# Substitutions in a minibinder against flagellar FliJ

The target was the flagellar protein FliJ from Bacillaceae.

Target sequence: MNPIISLEKLLDIKENDLNEAHSQYNRSIDHFEQIGEQLYDLLKFKESIEYQLNSMVKERIKASKLSLYSQQLENIKQKENELQMKVHQARLNMQQKENQLTLAHQEVKKLEKVINKRKAEQKNLYRKLENQFMDEISVQQYVRVNG

Starting binder: MSFYPPPETLIDALLTLFRIIQEYQKKGLSPEDLLKAILKAFEDATEALAEEFKKSGPDDYDRDLAYRITKSQLFDIFSSLFIEVLELIEKEDD

Here is the predicted structure of the unmutated complex.
Amino acid sequence: MNPIISLEKLLDIKENDLNEAHSQYNRSIDHFEQIGEQLYDLLKFKESIEYQLNSMVKERIKASKLSLYSQQLENIKQKENELQMKVHQARLNMQQKENQLTLAHQEVKKLEKVINKRKAEQKNLYRKLENQFMDEISVQQYVRVNG
Amino acid sequence: MSFYPPPETLIDALLTLFRIIQEYQKKGLSPEDLLKAILKAFEDATEALAEEFKKSGPDDYDRDLAYRITKSQLFDIFSSLFIEVLELIEKEDD
């Protein structure tokens, strides 16, 4: 019916899409940070074992007694590789969600501009019609008085 | 596996380690001196790596994570040698 009302309904839809994109991006950030924190904690734990190994080497503790530390470090390395892959994948997903958010934001902005343009055009049209009505009233008043 | 290019400090550490091993192979170092040299090289590289990452690149989450991963790689390279050289010292004491 009213073209501006139809555009405003479409804007509501696009704003909902934007809200969903924002939610997805926020969740992707949370996931990236969760996986990153797991890797950071693992590397801190690995570092504590590394300091213990260094101290034992400096004290010339017999190498055969260091084998448990070596095995533990190898196990940590395997987990580290797995988490590095998960962090990479989370980073890529976060980038994808950011791109989707940017596109959704752009669509809302474009539609807002169209709606504002239509409202300005409608306002100008009403102003023209109001001026024509005032002119007609003035002519009718002139005819009545002089007529 | 690494998704980051190796920093200059890591490359320098590998070159330093290579030179230390060559000196040992030419019988210029005892096994005890070899261990001391690789321990010093590790400590110097760790310190230099921290300084390199502090001075270069954007200060963001990916940069901090890259630092931690590279530090882990540095230790992986050196830790296996620590044990091997310690065994070498023990062998000569027998």

All structures and changes in binding described here were predicted by computation, and none was measured.

## 1. Glutamate 90 to arginine

Under the substitution of glutamate 90 to arginine, predicted binding to the target was worse. Glu90, in the binder's third helix, had rested against target Lys62 and hydrogen-bonded to the backbone of target Ala63. Arginine touched Ala63 but lost both original interactions, suggesting that this site suited an acidic hydrogen-bond acceptor. The starting design remained the baseline.

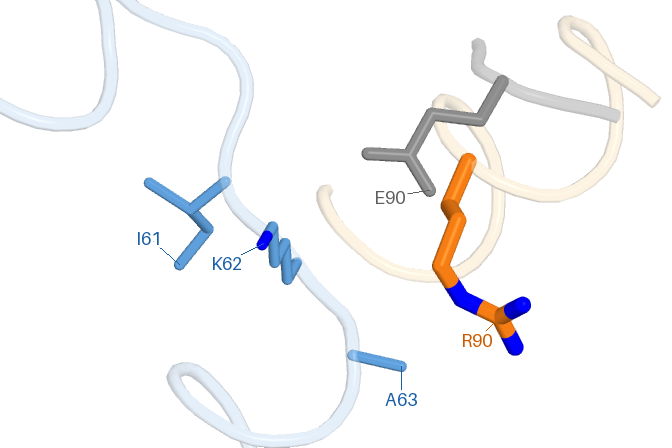
Glutamate 90 to arginine, with the old side chain in gray, the new one in orange, and target Ile61, Lys62 and Ala63 in blue. Throughout, dashed lines are the polar contacts of just the one model drawn; some don't hold up in repeat predictions, and the text doesn't count them.

## 2. Positions 3, 83 and 86

This variant combined phenylalanine 3 to tryptophan, isoleucine 83 to alanine and leucine 86 to methionine. The predicted call was little change in binding. Binder loop residue 3 traded target Gln84, Met85 and His88 for Arg91. Met86 kept target Arg60 and added Ala63 and Leu66, while binder residue 83 stayed peripheral. Gains may have offset losses, and none of the substitutions was kept.

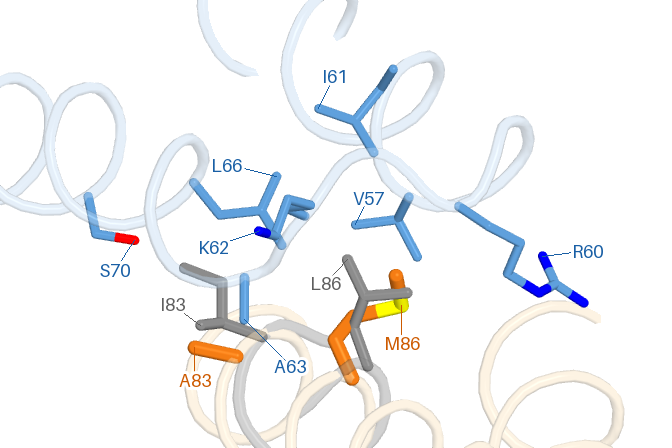
Leucine 86 to methionine and isoleucine 83 to alanine, near target Arg60, Ala63 and Leu66.

## 3. Tyrosine 61 to phenylalanine

Carrying tyrosine 61 to phenylalanine, the binder was predicted to attach more firmly. Tyr61, in the third helix, had touched target Gly36 and hydrogen-bonded to its backbone. Without the hydroxyl, the ring lay across target Phe32, Gly36 and Glu37, and this broader packing probably outweighed the lost bond. The variant became the baseline.

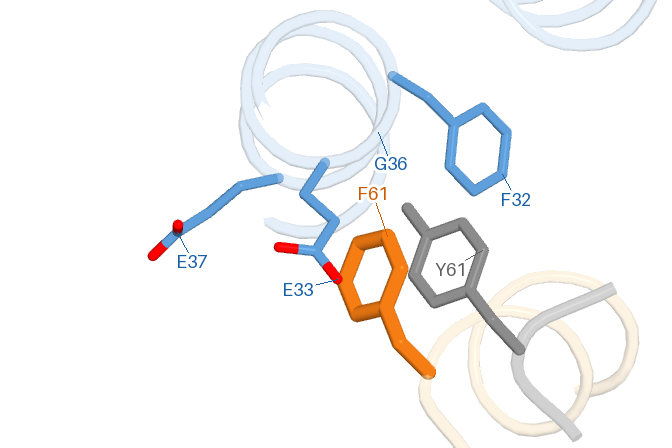
Tyrosine 61 to phenylalanine, beside target Phe32, Glu33, Gly36 and Glu37.

## 4. Arginine 68 to histidine

Per the model, arginine 68 to histidine probably did not alter affinity. Both side chains lay against target Tyr40 and Leu43, but histidine replaced the salt bridge to target Glu47 with a hydrogen bond. Binder Lys71 also lost its bridge to Glu47, so these charge pairs appeared dispensable. The baseline kept Arg68.

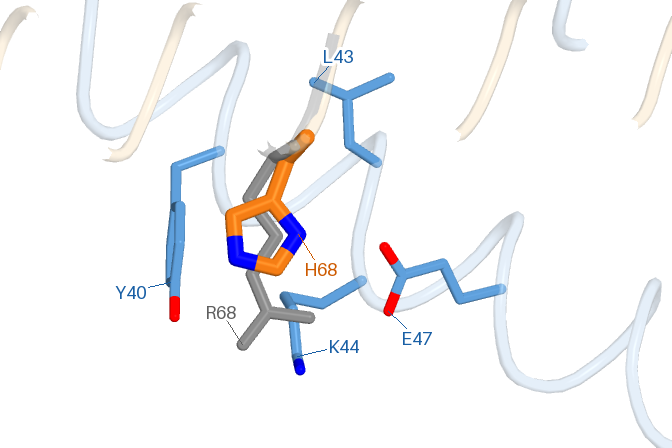
Arginine 68 to histidine, with target Tyr40, Leu43, Lys44 and Glu47.

## 5. Leucine 86 to tyrosine

The leucine 86 to tyrosine variant's predicted affinity decreased. Leu86, late in the third helix, had sat against target Val57 and Arg60. Tyrosine reached target Met56, Ile61 and Leu66 instead and hydrogen-bonded to the Ile61 backbone. Despite other new contacts, binder Leu35 lost target Val57 and Arg60, and binder Leu39 lost target Lys58. The bulky ring may have displaced the second helix, and Leu86 was retained.

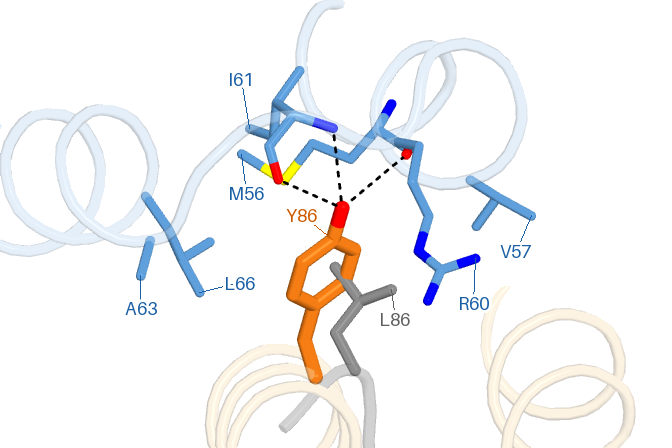
Leucine 86 to tyrosine, among target Met56, Val57, Arg60, Ile61 and Leu66.

## 6. Aspartate 62 to glutamate

Under aspartate 62 to glutamate, modelled binding was essentially unaffected. The longer acid preserved the salt bridge to target Arg91 and reached target Phe32, while binder Tyr4 settled against Arg91. The added packing brought no evident benefit, and the baseline kept Asp62.

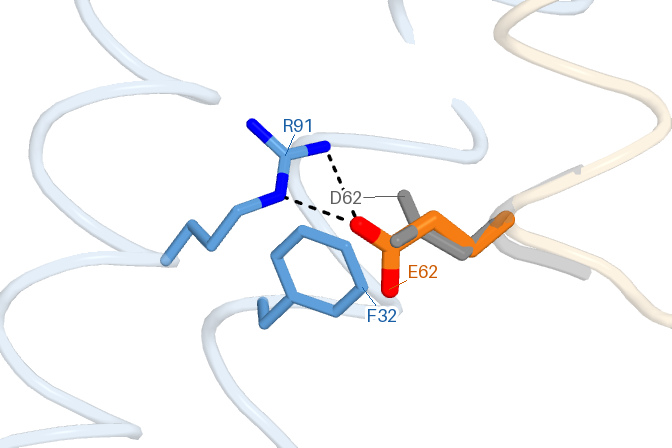
Aspartate 62 to glutamate, with target Phe32 and Arg91.

## 7. Serine 72 to glutamate

The next substitution was serine 72 to glutamate. The predicted call was a large reduction in binding. Ser72, midway along the third helix, had hydrogen-bonded to target Lys46 and Glu80. The variant could not be placed reliably on the target, so its contacts were unknown. A longer side chain plausibly crowded the site, with repulsion from Glu80 adding to the cost. Ser72 stayed.

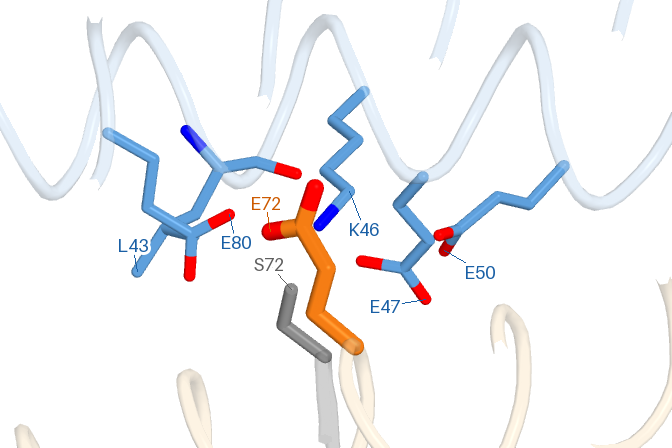
Serine 72 to glutamate, laid onto the earlier design's pose near target Lys46, Glu50 and Glu80.

## 8. Positions 62, 87 and 90

Carrying aspartate 62 to tyrosine, glutamate 87 to arginine and glutamate 90 to lysine, the binder was expected to attach less firmly. Tyr62 exchanged the bridge to target Arg91 for contact with Phe32, Arg87 left target Ala63, and Lys90 moved from target Lys62 and Ala63 to Ile61. The binder shifted, and its Glu32 lost the bridge to target Arg60. The charge reversal at 90 echoed variant 1, but its share could not be separated. The baseline was unchanged.

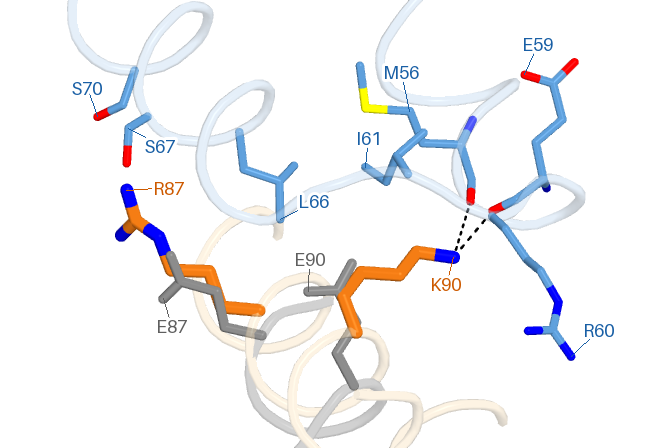
Glutamate 90 to lysine and glutamate 87 to arginine near target Arg60, Ile61 and Leu66, with the old binder laid onto the new pose.

## 9. Positions 32, 75 and 90

Per the model, combining glutamate 32 to arginine, phenylalanine 75 to leucine and glutamate 90 to alanine probably lowered affinity sharply. Arg32 lost the salt bridge to target Arg60, and Ala90 gave up target Lys62 and Ala63. Leu75 still met target Glu50 and added Glu47, but binder Leu35 and Leu39 both lost packing. A loosened hold around the target's loop was a plausible cause, though no substitution was isolated. All were discarded.

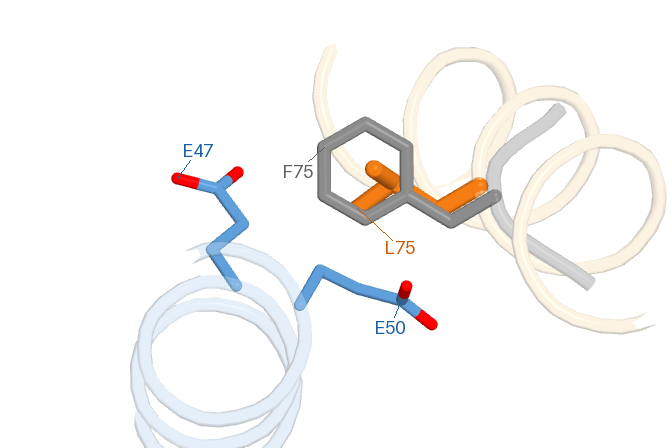
Phenylalanine 75 to leucine, beside target Glu47 and Glu50.

## 10. Glutamate 43 to glutamine

The glutamate 43 to glutamine variant's computed affinity decreased. Glu43, in the second helix, had formed a salt bridge with target Lys58, whereas glutamine found no lasting partner. Binder Leu39 also lost Lys58, and binder Leu35 lost target Arg60. Since glutamine is similar in size but neutral, the charge probably helped hold this helix in place. Glu43 was retained.

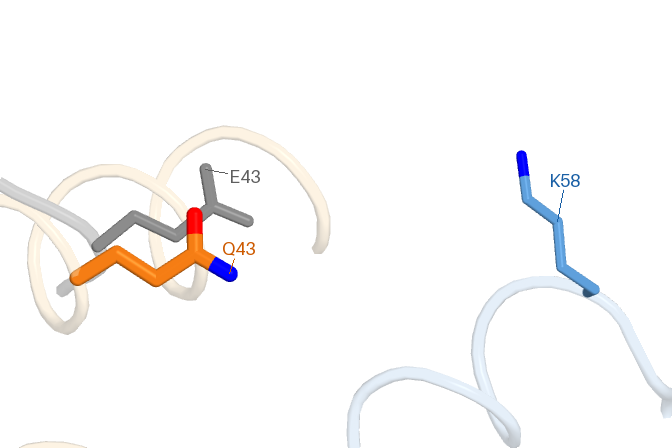
Glutamate 43 to glutamine, with target Lys58.

## 11. Glutamate 90 to aspartate

Under glutamate 90 to aspartate, predicted binding was about the same. The shorter acid kept both the contact with target Lys62 and the hydrogen bond to the backbone of target Ala63. Set beside variant 1, this suggested that the carboxylate mattered more than its reach. The baseline kept Glu90.

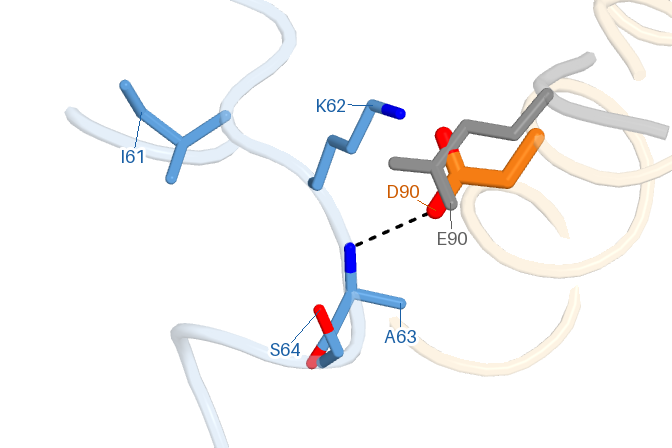
Glutamate 90 to aspartate, near target Ile61, Lys62, Ala63 and Ser64.

## 12. Leucine 35 to isoleucine

This variant changed leucine 35 to isoleucine. The predicted call was greatly reduced binding. Leu35, in the second helix, had covered target Val57 and Arg60. Isoleucine kept only Arg60, and binder Leu86 lost contact with both. Branching close to the backbone may have disrupted a shared cluster that depended on shape as well as hydrophobicity. Leu35 stayed.

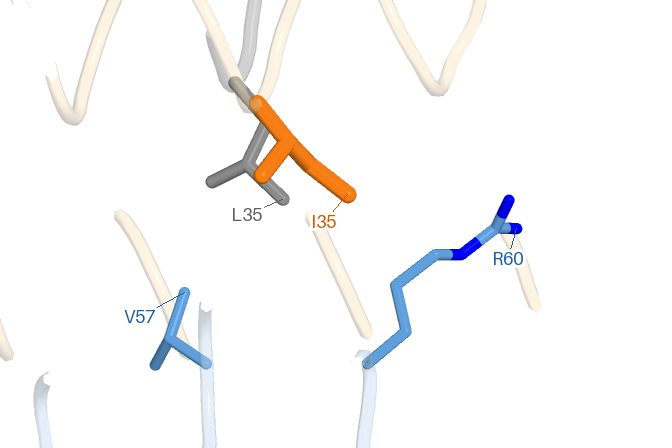
Leucine 35 to isoleucine, beside target Val57 and Arg60.

## 13. Positions 61, 72 and 79

Carrying phenylalanine 61 to leucine, serine 72 to arginine and serine 79 to aspartate, the binder was predicted to attach far less firmly. In the baseline, Phe61 had covered target Phe32, Gly36 and Glu37, Ser72 had bonded to target Lys46 and Glu80, and Ser79 had only grazed target Leu53. No dependable arrangement emerged for the variant. Crowding at 72 would fit variant 7 too, but the other substitutions may have contributed. None was kept.

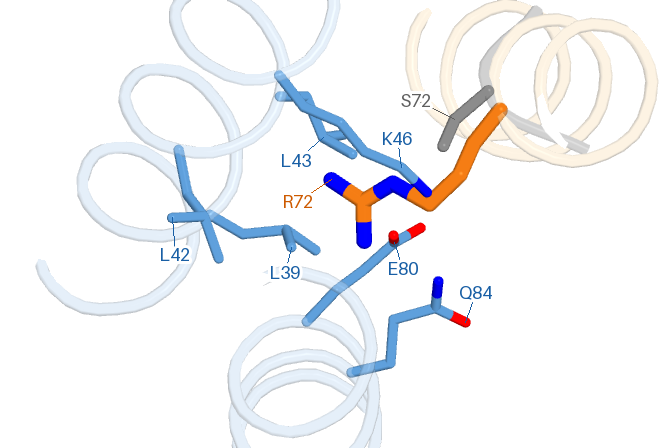
Serine 72 to arginine, laid onto the earlier design's pose near target Leu43, Lys46, Glu80 and Gln84.

## 14. Positions 36, 68 and 76

Per the model, lysine 36 to arginine, arginine 68 to isoleucine and aspartate 76 to alanine together probably left affinity unaltered. Arg36 approached the like charge of target Arg60. Ile68 lost the bridge to target Glu47 but lay against Tyr40, Leu43 and Lys44. Ala76 gave up bridges to target Lys46 and Lys77 while removing a negative charge near target Glu50 and Glu80. These effects may have cancelled, and the baseline stood.

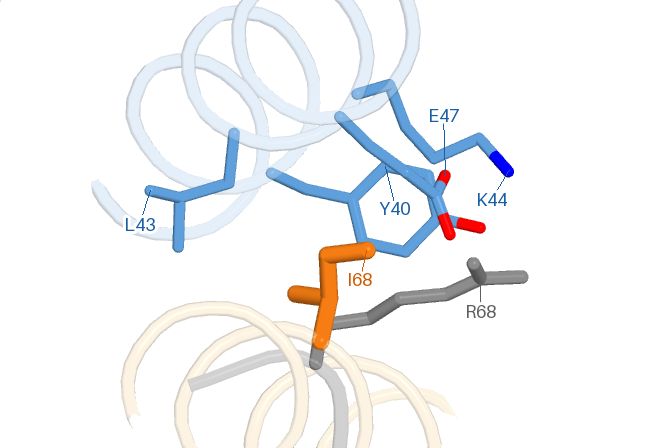
Arginine 68 to isoleucine, with target Tyr40, Leu43, Lys44 and Glu47.

## 15. Positions 15, 69 and 80

For the variant with leucine 15 to alanine, isoleucine 69 to threonine and serine 80 to proline, predicted affinity increased. Ile69 had leaned on target Leu39 and Gln84, whereas threonine hydrogen-bonded to Gln84. Binder Tyr4, Asp62 and Leu65 gained packing with target Arg91, Phe32 and Gly36, respectively.

Binder positions 15 and 80, in the first and third helices, had no persistent target contact before or after. The new bond was a plausible contributor, but a smaller residue at 15 or a helix-bending proline could have acted indirectly. All three substitutions entered the baseline.

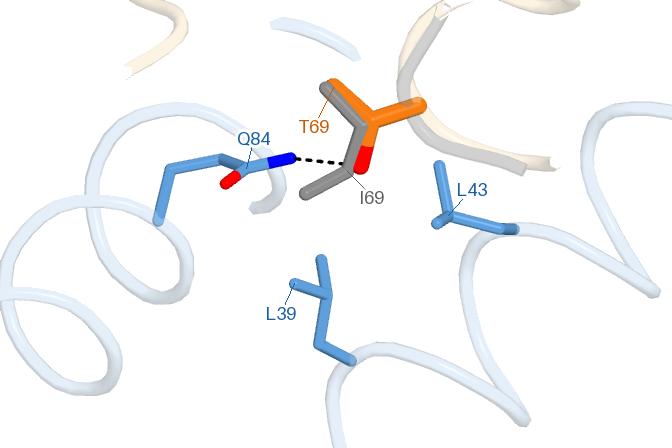
Isoleucine 69 to threonine, near target Leu39, Leu43 and Gln84.

## 16. Aspartate 62 to glutamate, revisited

Under aspartate 62 to glutamate, now on the new baseline, computed binding was again largely unaffected. Both acids touched target Phe32 and paired with target Arg91, so the extra length added no partner. Binder Tyr4, Phe61 and Leu65 lost some packing without evident cost. Asp62 was retained.

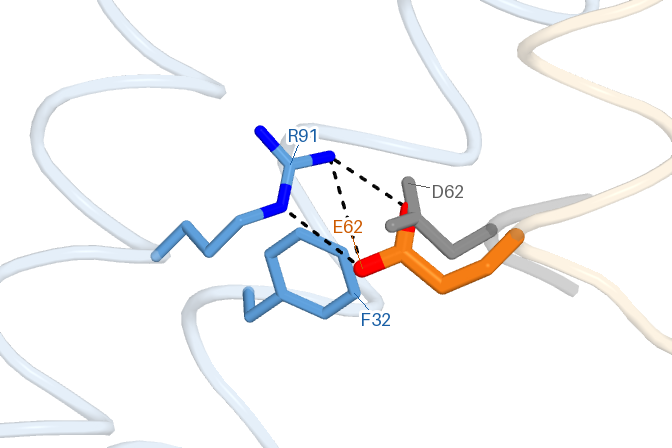
Aspartate 62 to glutamate, beside target Phe32 and Arg91.

## 17. Leucine 35 to phenylalanine

The next substitution was leucine 35 to phenylalanine. The predicted call was no appreciable effect on binding. The ring maintained contact with target Val57 and Arg60, although binder Leu39 lost target Val57 and Lys58. Like leucine, phenylalanine is unbranched at the beta carbon, which may explain why it was tolerated where isoleucine was not. The baseline kept Leu35.

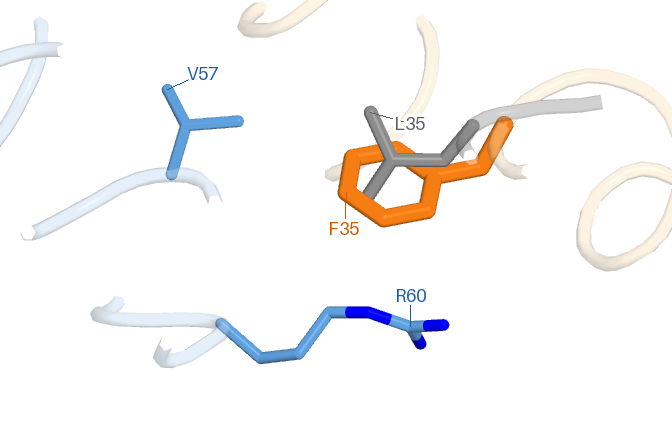
Leucine 35 to phenylalanine, with target Val57 and Arg60.

## 18. Aspartate 62 to tryptophan

Carrying aspartate 62 to tryptophan, the binder was expected to attach about as firmly. Tryptophan lost the salt bridge to target Arg91 but spread over target Phe32 and Gly36. Binder Tyr4 lost its hydrogen bond to Arg91, while binder Phe61 and Asp64 gained contacts with target Tyr40. The new interactions may have compensated for the old, and the substitution was not kept.

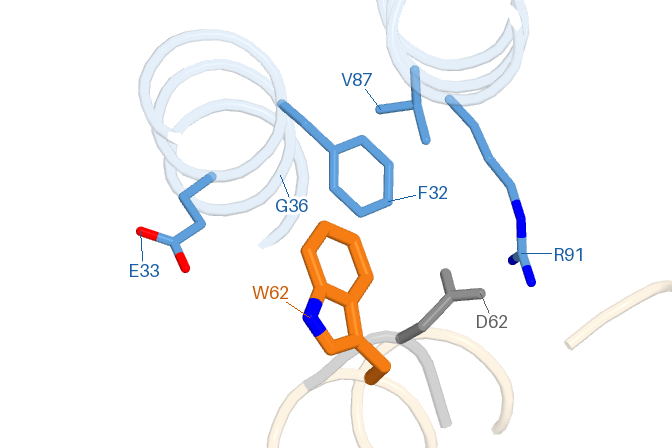
Aspartate 62 to tryptophan, near target Phe32, Gly36 and Arg91.

## The final design and what the target favored

The best design was variant 15, which was predicted to bind better than the start and had a confidently modelled interface. It carried leucine 15 to alanine, tyrosine 61 to phenylalanine, isoleucine 69 to threonine and serine 80 to proline.

Final binder: MSFYPPPETLIDALATLFRIIQEYQKKGLSPEDLLKAILKAFEDATEALAEEFKKSGPDDFDRDLAYRTTKSQLFDIFSPLFIEVLELIEKEDD

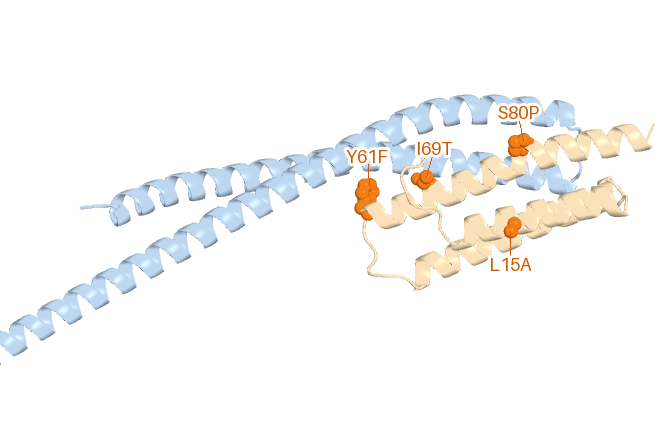
The final complex, with the target in pale blue, the binder in pale orange and the side chains that differ from the start as orange spheres.

Around the basic stretch from target Val57 to Ala63, the predictions favored hydrophobic packing flanked by acids. On the binder this meant leucine or phenylalanine at 35, leucine at 86 (or perhaps methionine), glutamate at 43 and either acid at 90. Binder Glu32 fitted the same pattern, although it was never changed alone.

Along the binder's third helix, the predictions favored phenylalanine at 61 and a small, hydrogen-bonding serine at 72. Threonine at 69 was favored in company with Ala15 and Pro80. Phe75 packed against target Glu50, Leu53 and Leu73, but its contribution was not isolated. Binder positions 62 and 68 were permissive, and their salt bridges appeared replaceable.

The choices to avoid, by these predictions, were long charged side chains at binder position 72, isoleucine at 35, tyrosine at 86, loss of the charge at 43 and a positive charge at 90.